Student: The target is a SUF system FeS cluster assembly SufBD core domain-containing protein: MKTFKILKDQHQEIKLTKPGQYLIELVGSGSSVEITGVFRSQKTEQKKIEVIIHHQAAHTQANTILKGVASDQSFLQLKGKIIINEKCGDTQSFLTERVLLLSEQAKAETVPDLEIKTDDVKCSHAASISSIPEEHLFYLQSRGIKKKTAEEMIVEGFLTI

The starting design is a 63-residue minibinder: GKISEKTFEQANELVDEIFKELQKKGLKFSIRQITLTDENGNPYIKITVKIKDTGEILKFKLN

Predicted starting complex, target first:
């Protein structure tokens, strides 16, 4: 497990690309973090990512976006958890988990988890798992773009944060 | 099978509504959303809400 501590009045941007467990602790008042995770599983890979965002002070902000692409016969799990401790008001925390599946055999899970121990917070999550948009793929191919290249274009667009 | 994007949308909306109601009442709570498979191999979304102040547990199933 890798731990990041965000101190009083500190802002951090964290980019995650490797599977594993991450703990982001907003320990000081006025701390903020932007977390972006981009993951890809292919062939027979099985990748699991867990990101825990733990608000331990009032007046904290977190925005977490986890995106993944799963192809072939692979499996990708995105788990995000927001914990807002007692007496941590005036806090904002948002979690987005999105996975794009490129094949019928690819599988994914999104597991958003919220633990709210104080009032006066703004917190939400959004999760989705979708398949490659066939109409976009067809359009690109109708313009002379080979299927492989068209898929890469769609994946690149999806993963852009 | 797969869970549809519409079902994920419904789950996201339900969680948002529950969050707003519980916070308006000043309650402490947890919400967990997870995808499970039933005995027939059909996937579904389970949402578990635990209200810490009262000990109540609410469970929702979407498919």
């Amino acid at each position: 497990m890798k731990t990041f501590k965000i101190l009083k009045d500190q802002h951090q941007e964290i980019k995650l690309t490797k599977p594993g467990q991450y703990l982001i602790e907003l320990v000081g008042s006025g701390s903020s973090v932007e977390i972006t995770g981009v993951f890809r599983s292919q062939k027979t890979e099985q990748k699991k990512i867990e990101v825990i965002i733990h608000h331990q002070a009032a007046h904290t902000q977190a925005n977490t976006i986890l995106k993944g692409v799963a192809s072939d016969q692979s499996f990708l799990q995105l788990k995000g958890k927001i914990i807002i401790n007692e007496k941590c008001g005036d806090t904002q925390s948002f979690l987005t988990e999105r996975v794009l599946l490129l094949s019928e055999q690819a599988k994914a899970e999104t597991v958003p988890d919220l633990e709210i121990k104080t009032d006066d917070v703004k917190c939400s999550h959004a999760a989705s798992i979708s398949s490659i948009p066939e109409e976009h793929l067809f359009y690109l191919q109708s313009r002379g773009i080979k299927k492989k290249t068209a898929e890469e274009m769609i994946v690149e667009g999806f993963l852009t944060i | 099978g797969k869970i549809s994007e519409k079902t994920f949308e419904q789950a996201n909306e339900l969680v948002d509504e529950i969050f707003k109601e519980l916070q308006k009442k000043g309650l402490k709570f947890s919400i967990r959303q997870i995808t499970l498979t039933d005995e027939n191999g059909n996937p579904y979304i389970k949402i578990t809400v635990k209200i810490k102040d009262t000990g109540e547990i609410l469970k929702f199933k979407l498919n």

Where do they meet?

Tutor: The binder's first strand pairs with a target strand, binder Phe29, Ile31 and Gln33 making backbone hydrogen bonds to target Ile116, Leu114 and Pro112. The binder's first helix lays Phe8, Asn12, Val15 and Phe19 along another target strand, from Cys123 to Ile129. These structures, and the effect of every mutation, are inferred from computer predictions rather than measured.

Student: In the first round, does R32E/K52L make the binder bind better?

Tutor: No, predicted binding is far worse. Binder Arg32, on the pairing strand, and Lys52, in a loop, form salt bridges with target Asp113 and Glu115. The variant has no reliable placement. Removing both positive charges and adding a negative one plausibly suits this acidic patch poorly.

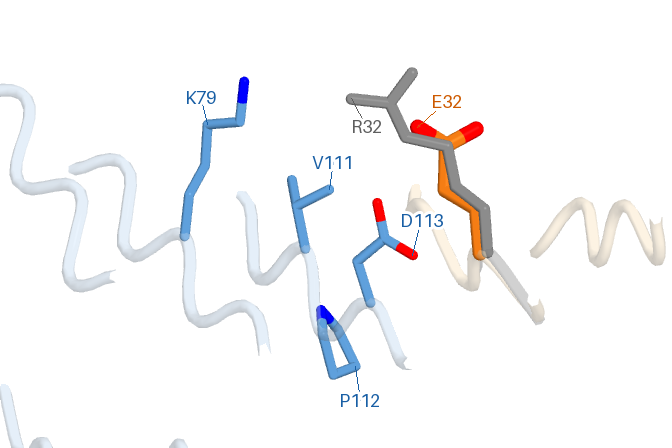
R32E is shown with the old side chain gray, the new one orange, and target Lys79, Val111, Pro112 and Asp113 blue. Dashes in these pictures mark polar contacts in a single prediction; the text counts only contacts that most of the models share.

Student: True or false: F19T favors binding.

Tutor: False; it is predicted to weaken it. Binder Phe19 rests against target Ile116 and Cys123, spanning both strands. Threonine is probably too short to do that, though the variant's position is too uncertain to tell.

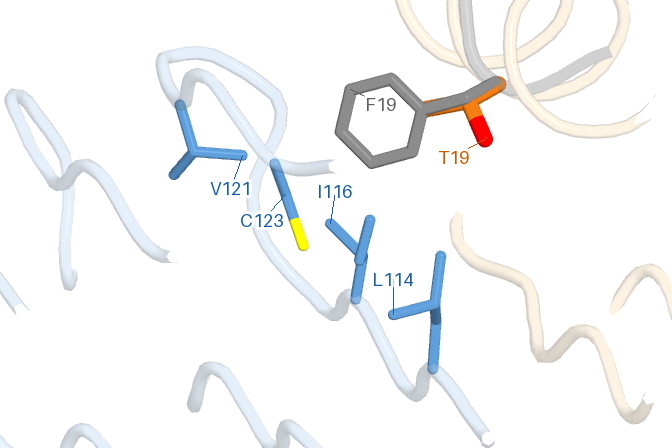
F19T is shown with target Leu114, Ile116, Val121 and Cys123.

Student: Will the target be bound less tightly after N12M/I31V?

Tutor: Yes, far less tightly in the prediction, with no dependable bound arrangement. Binder Asn12 touches target Ala126 and hydrogen-bonds to the backbone of Ala127, a bond methionine is ill equipped to replace. Valine could keep binder Ile31's backbone pairing, but the two effects cannot be separated.

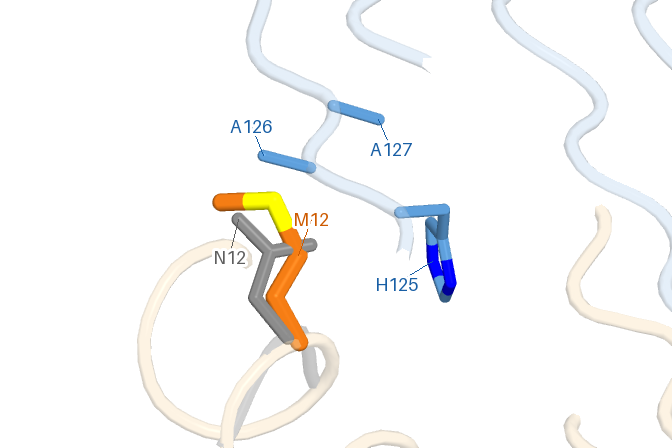
N12M is overlaid on the earlier pose beside target His125, Ala126 and Ala127.

Student: Could you say whether V15R is a favorable change?

Tutor: It is computed to be strongly unfavorable. Binder Val15 sits against target His125, and the arginine variant cannot be placed with confidence. A long, charged side chain may not fit where the helix lies so close.

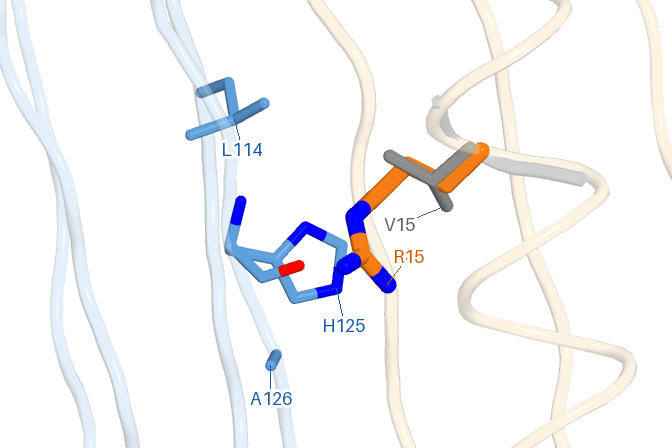
V15R is overlaid on the earlier pose beside target Leu114, His125 and Ala126.

Student: How does F8N/I34L alter recognition of the target?

Tutor: Predicted recognition worsens greatly, leaving no trustworthy complex. Binder Phe8 covers target Ala127, Ser128 and Ile129, while Ile34 on the binder strand meets target Val111. Losing the ring's broad surface could be costly, but leucine's different branching may contribute.

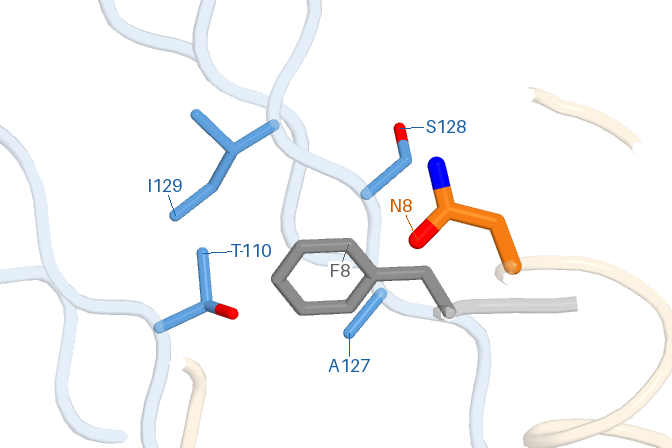
F8N is shown with target Thr110, Ala127, Ser128 and Ile129.

Student: Rank I34A/K52S against the baseline, still the starting design. Which binds more strongly?

Tutor: The variant is predicted to, and becomes the baseline. Binder Ala34 still touches target Val111, Ser52 gives up the salt bridge to target Glu115, and binder Gln33 now nestles against target His125. That bridge seems dispensable, and a smaller residue 34 may let the strand settle, but neither mutation can take sole credit.

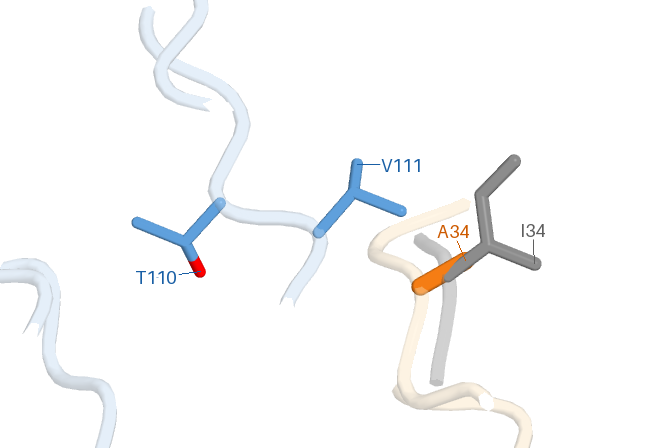
I34A is shown with target Thr110 and Val111.

Student: Does F8R/I31K improve binding?

Tutor: No, expected binding drops sharply, and no clear docking emerges. Positive charges replace binder Phe8, over target Ala127 to Ile129, and binder Ile31, paired with target Leu114. These uncharged partners probably offer little compensation for taking a charge out of water.

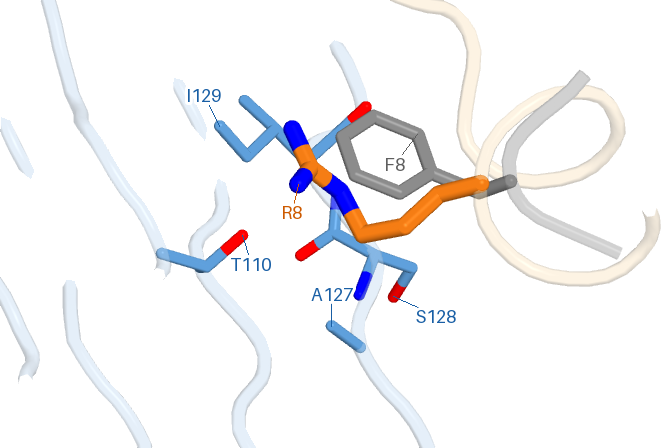
F8R is overlaid on the earlier pose beside target Ala127, Ser128 and Ile129.

Student: True or false: K2R favors binding.

Tutor: False; predicted binding is about the same, so lysine stays. In the binder's opening loop, Lys2 hydrogen-bonds to target Ser131. Arginine keeps that bond, touches target Leu101 and bonds to the backbone of Ser103, yet the added contacts bring no evident benefit.

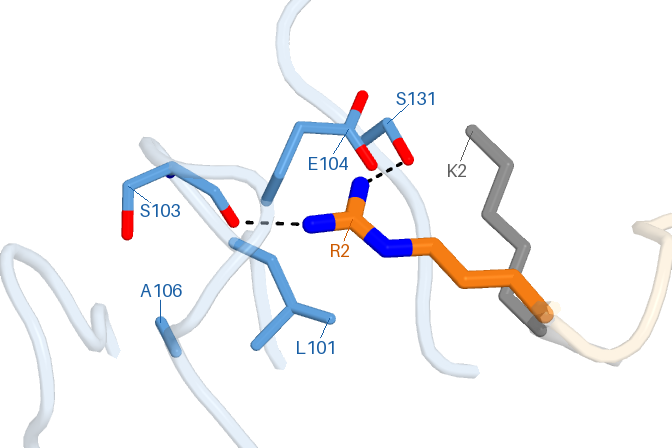
K2R is shown with target Leu101, Ser103 and Ser131.

Student: Will the target be held less tightly after S52Y?

Tutor: No, more tightly according to the prediction, and Tyr52 joins the baseline. Binder Ser52 has no lasting target contact, whereas tyrosine lies against target Glu115. The large ring seems to reach across and cover the glutamate without needing an opposite charge.

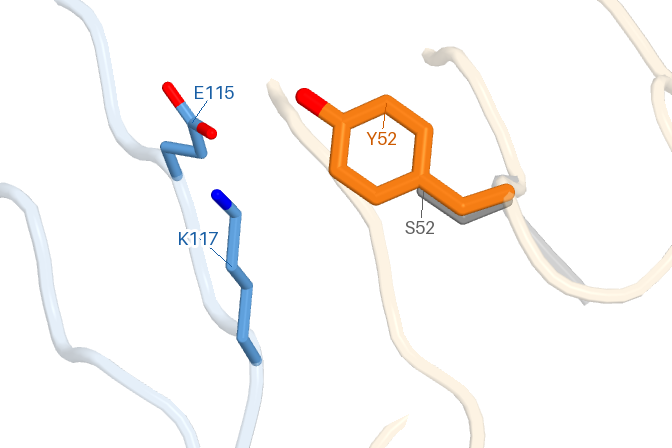
S52Y is shown with target Glu115 and Lys117.

Student: Is N12S/Q23R a favorable change?

Tutor: No, it is modelled as very unfavorable. On the binder helix, Ser12 loses asparagine's bond to the target Ala127 backbone and only grazes His125. Binder Arg23 stays against target Asp119 but loses glutamine's bond to the Val121 backbone. Both amides seem to have the reach and geometry for their bonds, and either loss could matter.

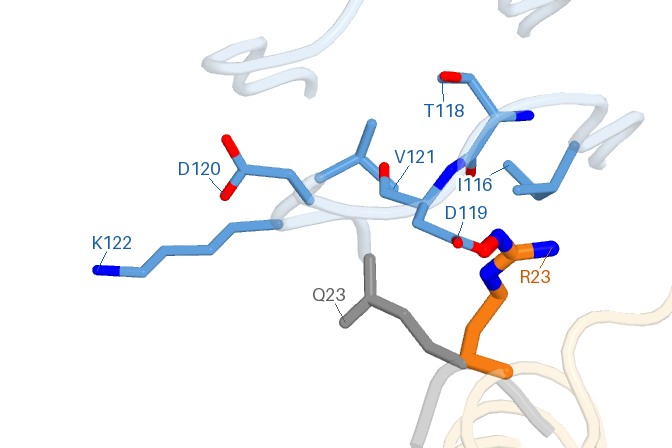
Q23R is shown with target Asp119, Asp120 and Val121.

Student: What does F19W/R32M do to recognition?

Tutor: Computed recognition becomes far worse, without a credible placement. Tryptophan may be too bulky for binder Phe19's spot against target Ile116 and Cys123. Meanwhile, binder Arg32 lies on target Val111 and Asp113, and methionine removes its complementary charge. Either could be responsible.

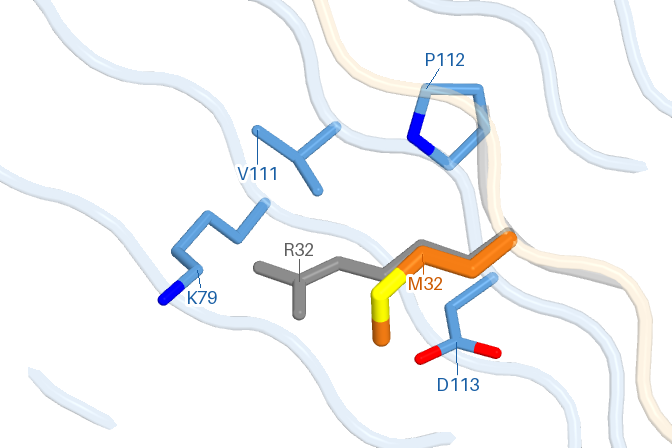
R32M is overlaid on the earlier pose beside target Lys79, Val111 and Asp113.

Student: Which binds more strongly, F29Y or the baseline?

Tutor: The baseline, by prediction. Binder Tyr29 keeps phenylalanine's backbone bond and packing with target Ile116, so its own contacts don't explain the decline. The cause may be indirect: binder Phe19 leaves target Ile116 and touches Lys122, although binder Arg32 gains a salt bridge to target Asp113.

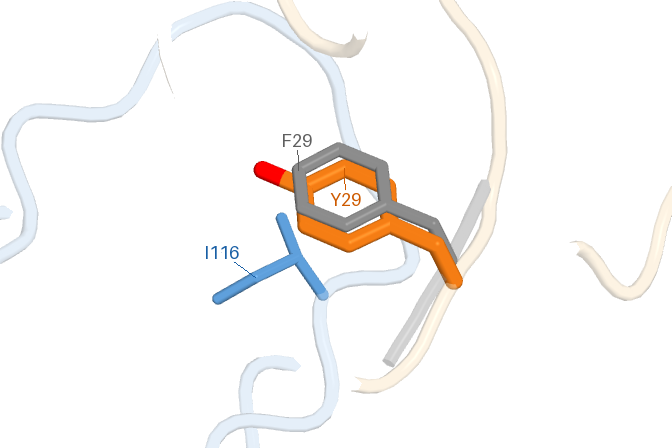
F29Y is shown with target Ile116.

Student: Does K2R/P43Q make the binder bind better?

Tutor: Yes, predicted binding goes up, and both carry forward. In this baseline binder Lys2 has no stable contact. Arg2 lies against target Leu101 and Glu104, hydrogen-bonding to Ser131 and the backbones of Ser103, Glu104 and Ala106. On the binder's second strand, Gln43 just brushes target Ala108 and Ile129, where proline makes no steady contact. Arginine's many donors suit a loop's carbonyls, but K2R alone is neutral in the earlier background, so it may need Gln43 or Tyr52, or P43Q may itself help.

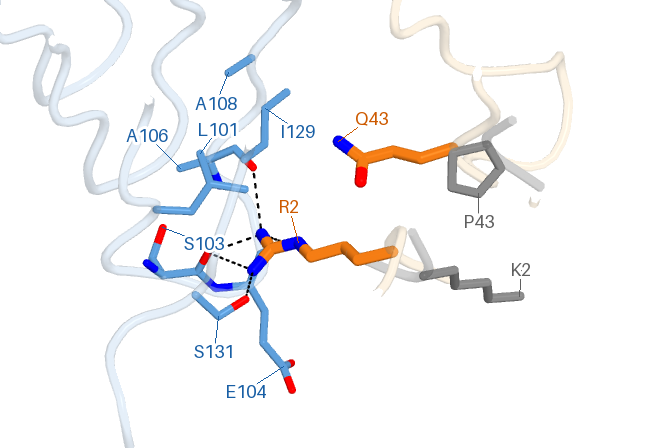
K2R/P43Q is shown with target Leu101, Ser103, Glu104, Ala106, Ala108, Ile129 and Ser131.

Student: True or false: Q23K favors binding.

Tutor: False; modelled binding is essentially unaffected, and Gln23 stays. Lysine keeps the bond to the target Val121 backbone but drops the Asp119 contacts. Elsewhere, binder Gln43 gains a bond to the target Ala108 backbone, and binder Thr35 shifts from target Ile129 to Glu109. Gains and losses may cancel.

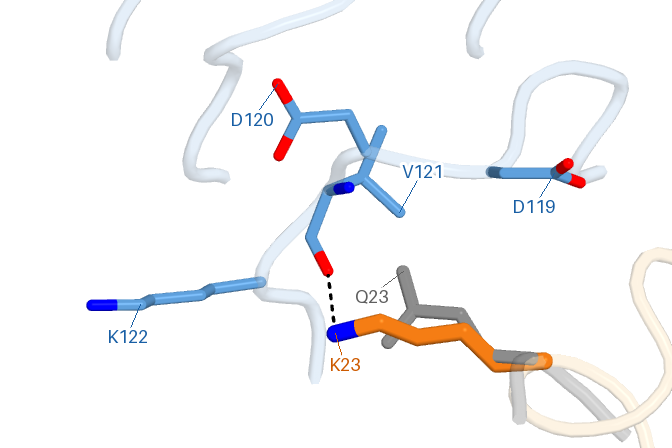
Q23K is shown with target Asp119, Asp120, Val121 and Lys122.

Student: Will binding be less tight after F19Y/R32K?

Tutor: Yes, it is expected to be much less tight. Binder Tyr19 keeps target Ile116 and Cys123 and adds bonds to the Val121 and Cys123 backbones. Binder Lys32 still meets target Val111 and Asp113, while binder Gln23 stops packing against target Val121. These contacts don't explain so large a drop.

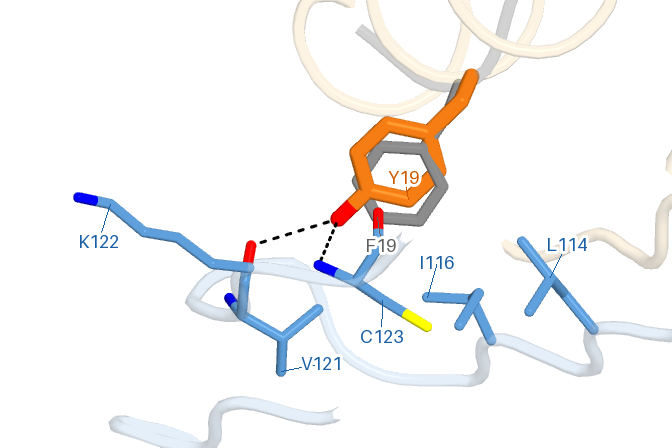
F19Y is shown with target Ile116, Val121 and Cys123.

Student: Could you say whether F8H is favorable?

Tutor: Yes, it is predicted to be, and it enters the baseline. Binder His8 loses phenylalanine's contact with target Ala127, keeps Ser128 and Ile129, and hydrogen-bonds to the Ile129 backbone. Binder Leu36 also gains contact with target Glu109. Histidine probably suits this strand by combining a flat ring with a polar nitrogen.

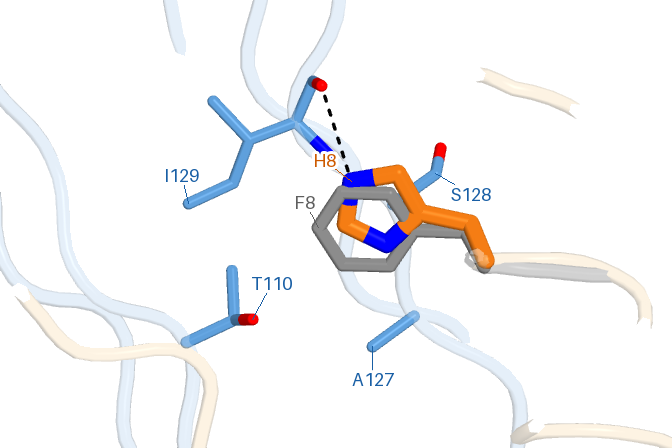
F8H is shown with target Thr110, Ala127, Ser128 and Ile129.

Student: How does V15K alter recognition?

Tutor: Modelled recognition worsens greatly. Binder Val15 sits snugly on target His125, but lysine only skims it and Pro112. Binder Gln33 loses its bond to His125, and binder Gln23 its bond to target Asp119. As with arginine here, a long, charged chain appears to unsettle the interface.

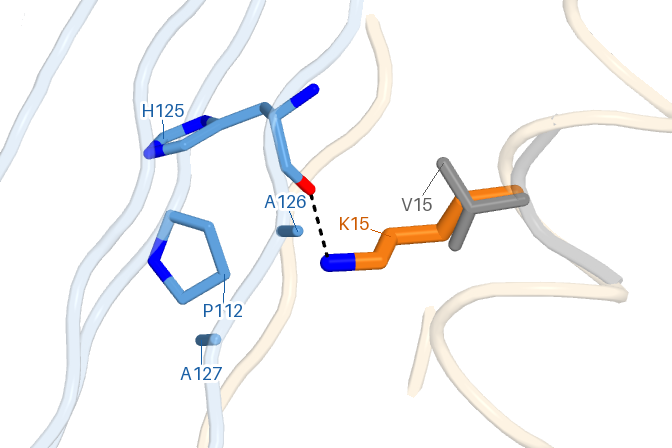
V15K is shown with target Pro112, His125, Ala126 and Ala127.

Student: How does F19I/G26R rank against the baseline?

Tutor: They look equivalent in predicted binding, so the baseline stands. Binder Ile19 trades target Ile116 and Cys123 for Leu114 and Ser124. In a binder loop, Arg26 forms a salt bridge with target Asp119, which glycine hardly reaches, while binder Gln23 loses its hold there. The bridge might offset a loss at position 19, or both mutations might be neutral.

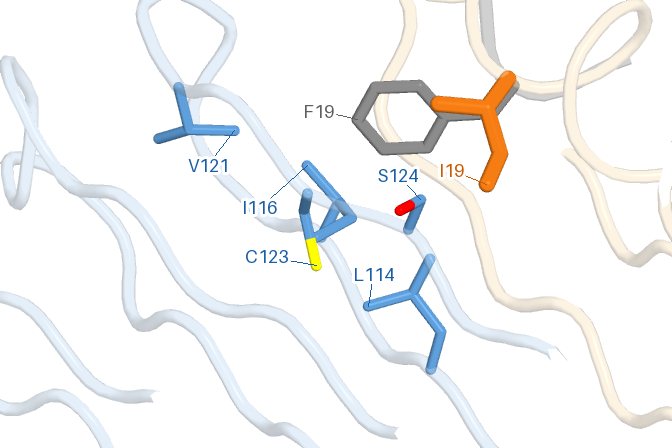
F19I is shown with target Leu114, Ile116, Cys123 and Ser124.

Student: Which design is best overall?

Tutor: The one carrying K2R/F8H/I34A/P43Q/K52Y. Its predicted binding is far better than the starting design's, and its interface is modelled with confidence. Its sequence is: GRISEKTHEQANELVDEIFKELQKKGLKFSIRQATLTDENGNQYIKITVKIYDTGEILKFKLN

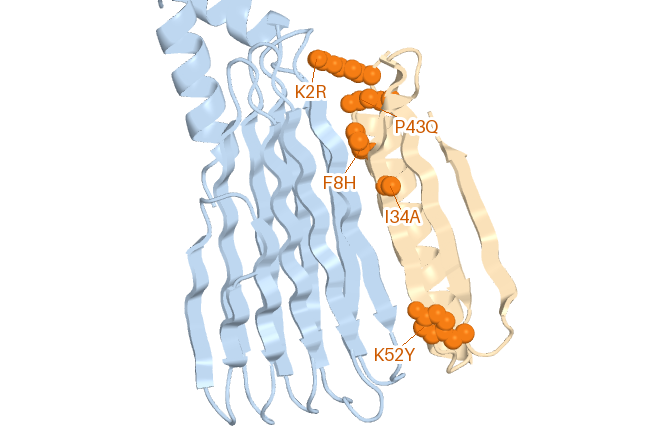
The final complex is shown with the target pale blue, the binder pale orange, and side chains that differ from the start as orange spheres.

Student: What does this target want from a binder?

Tutor: The predictions favor a binder strand, residues 29 to 35, paired with target Thr110 to Ile116. It carries phenylalanine at 29, arginine at 32 beside target Asp113, and glutamine at 33 bonding to target His125. Alanine suffices at 34, and a loop tyrosine at 52 covers target Glu115.

On the binder helix, they favor a hydrogen-bonding ring at 8, asparagine at 12, a compact hydrophobic residue at 15, phenylalanine at 19, and glutamine or lysine at 23 to reach the target backbone. Binder Arg2, favored together with Gln43, engages the target loop from Ser103 to Ala106.

They disfavor long positive side chains at binder position 15, threonine at 19 and tyrosine at 29. Replacing binder Asn12, Ile31 or Arg32, enlarging Phe19, or removing the ring at 8 also looks risky, though that evidence comes only from paired mutations.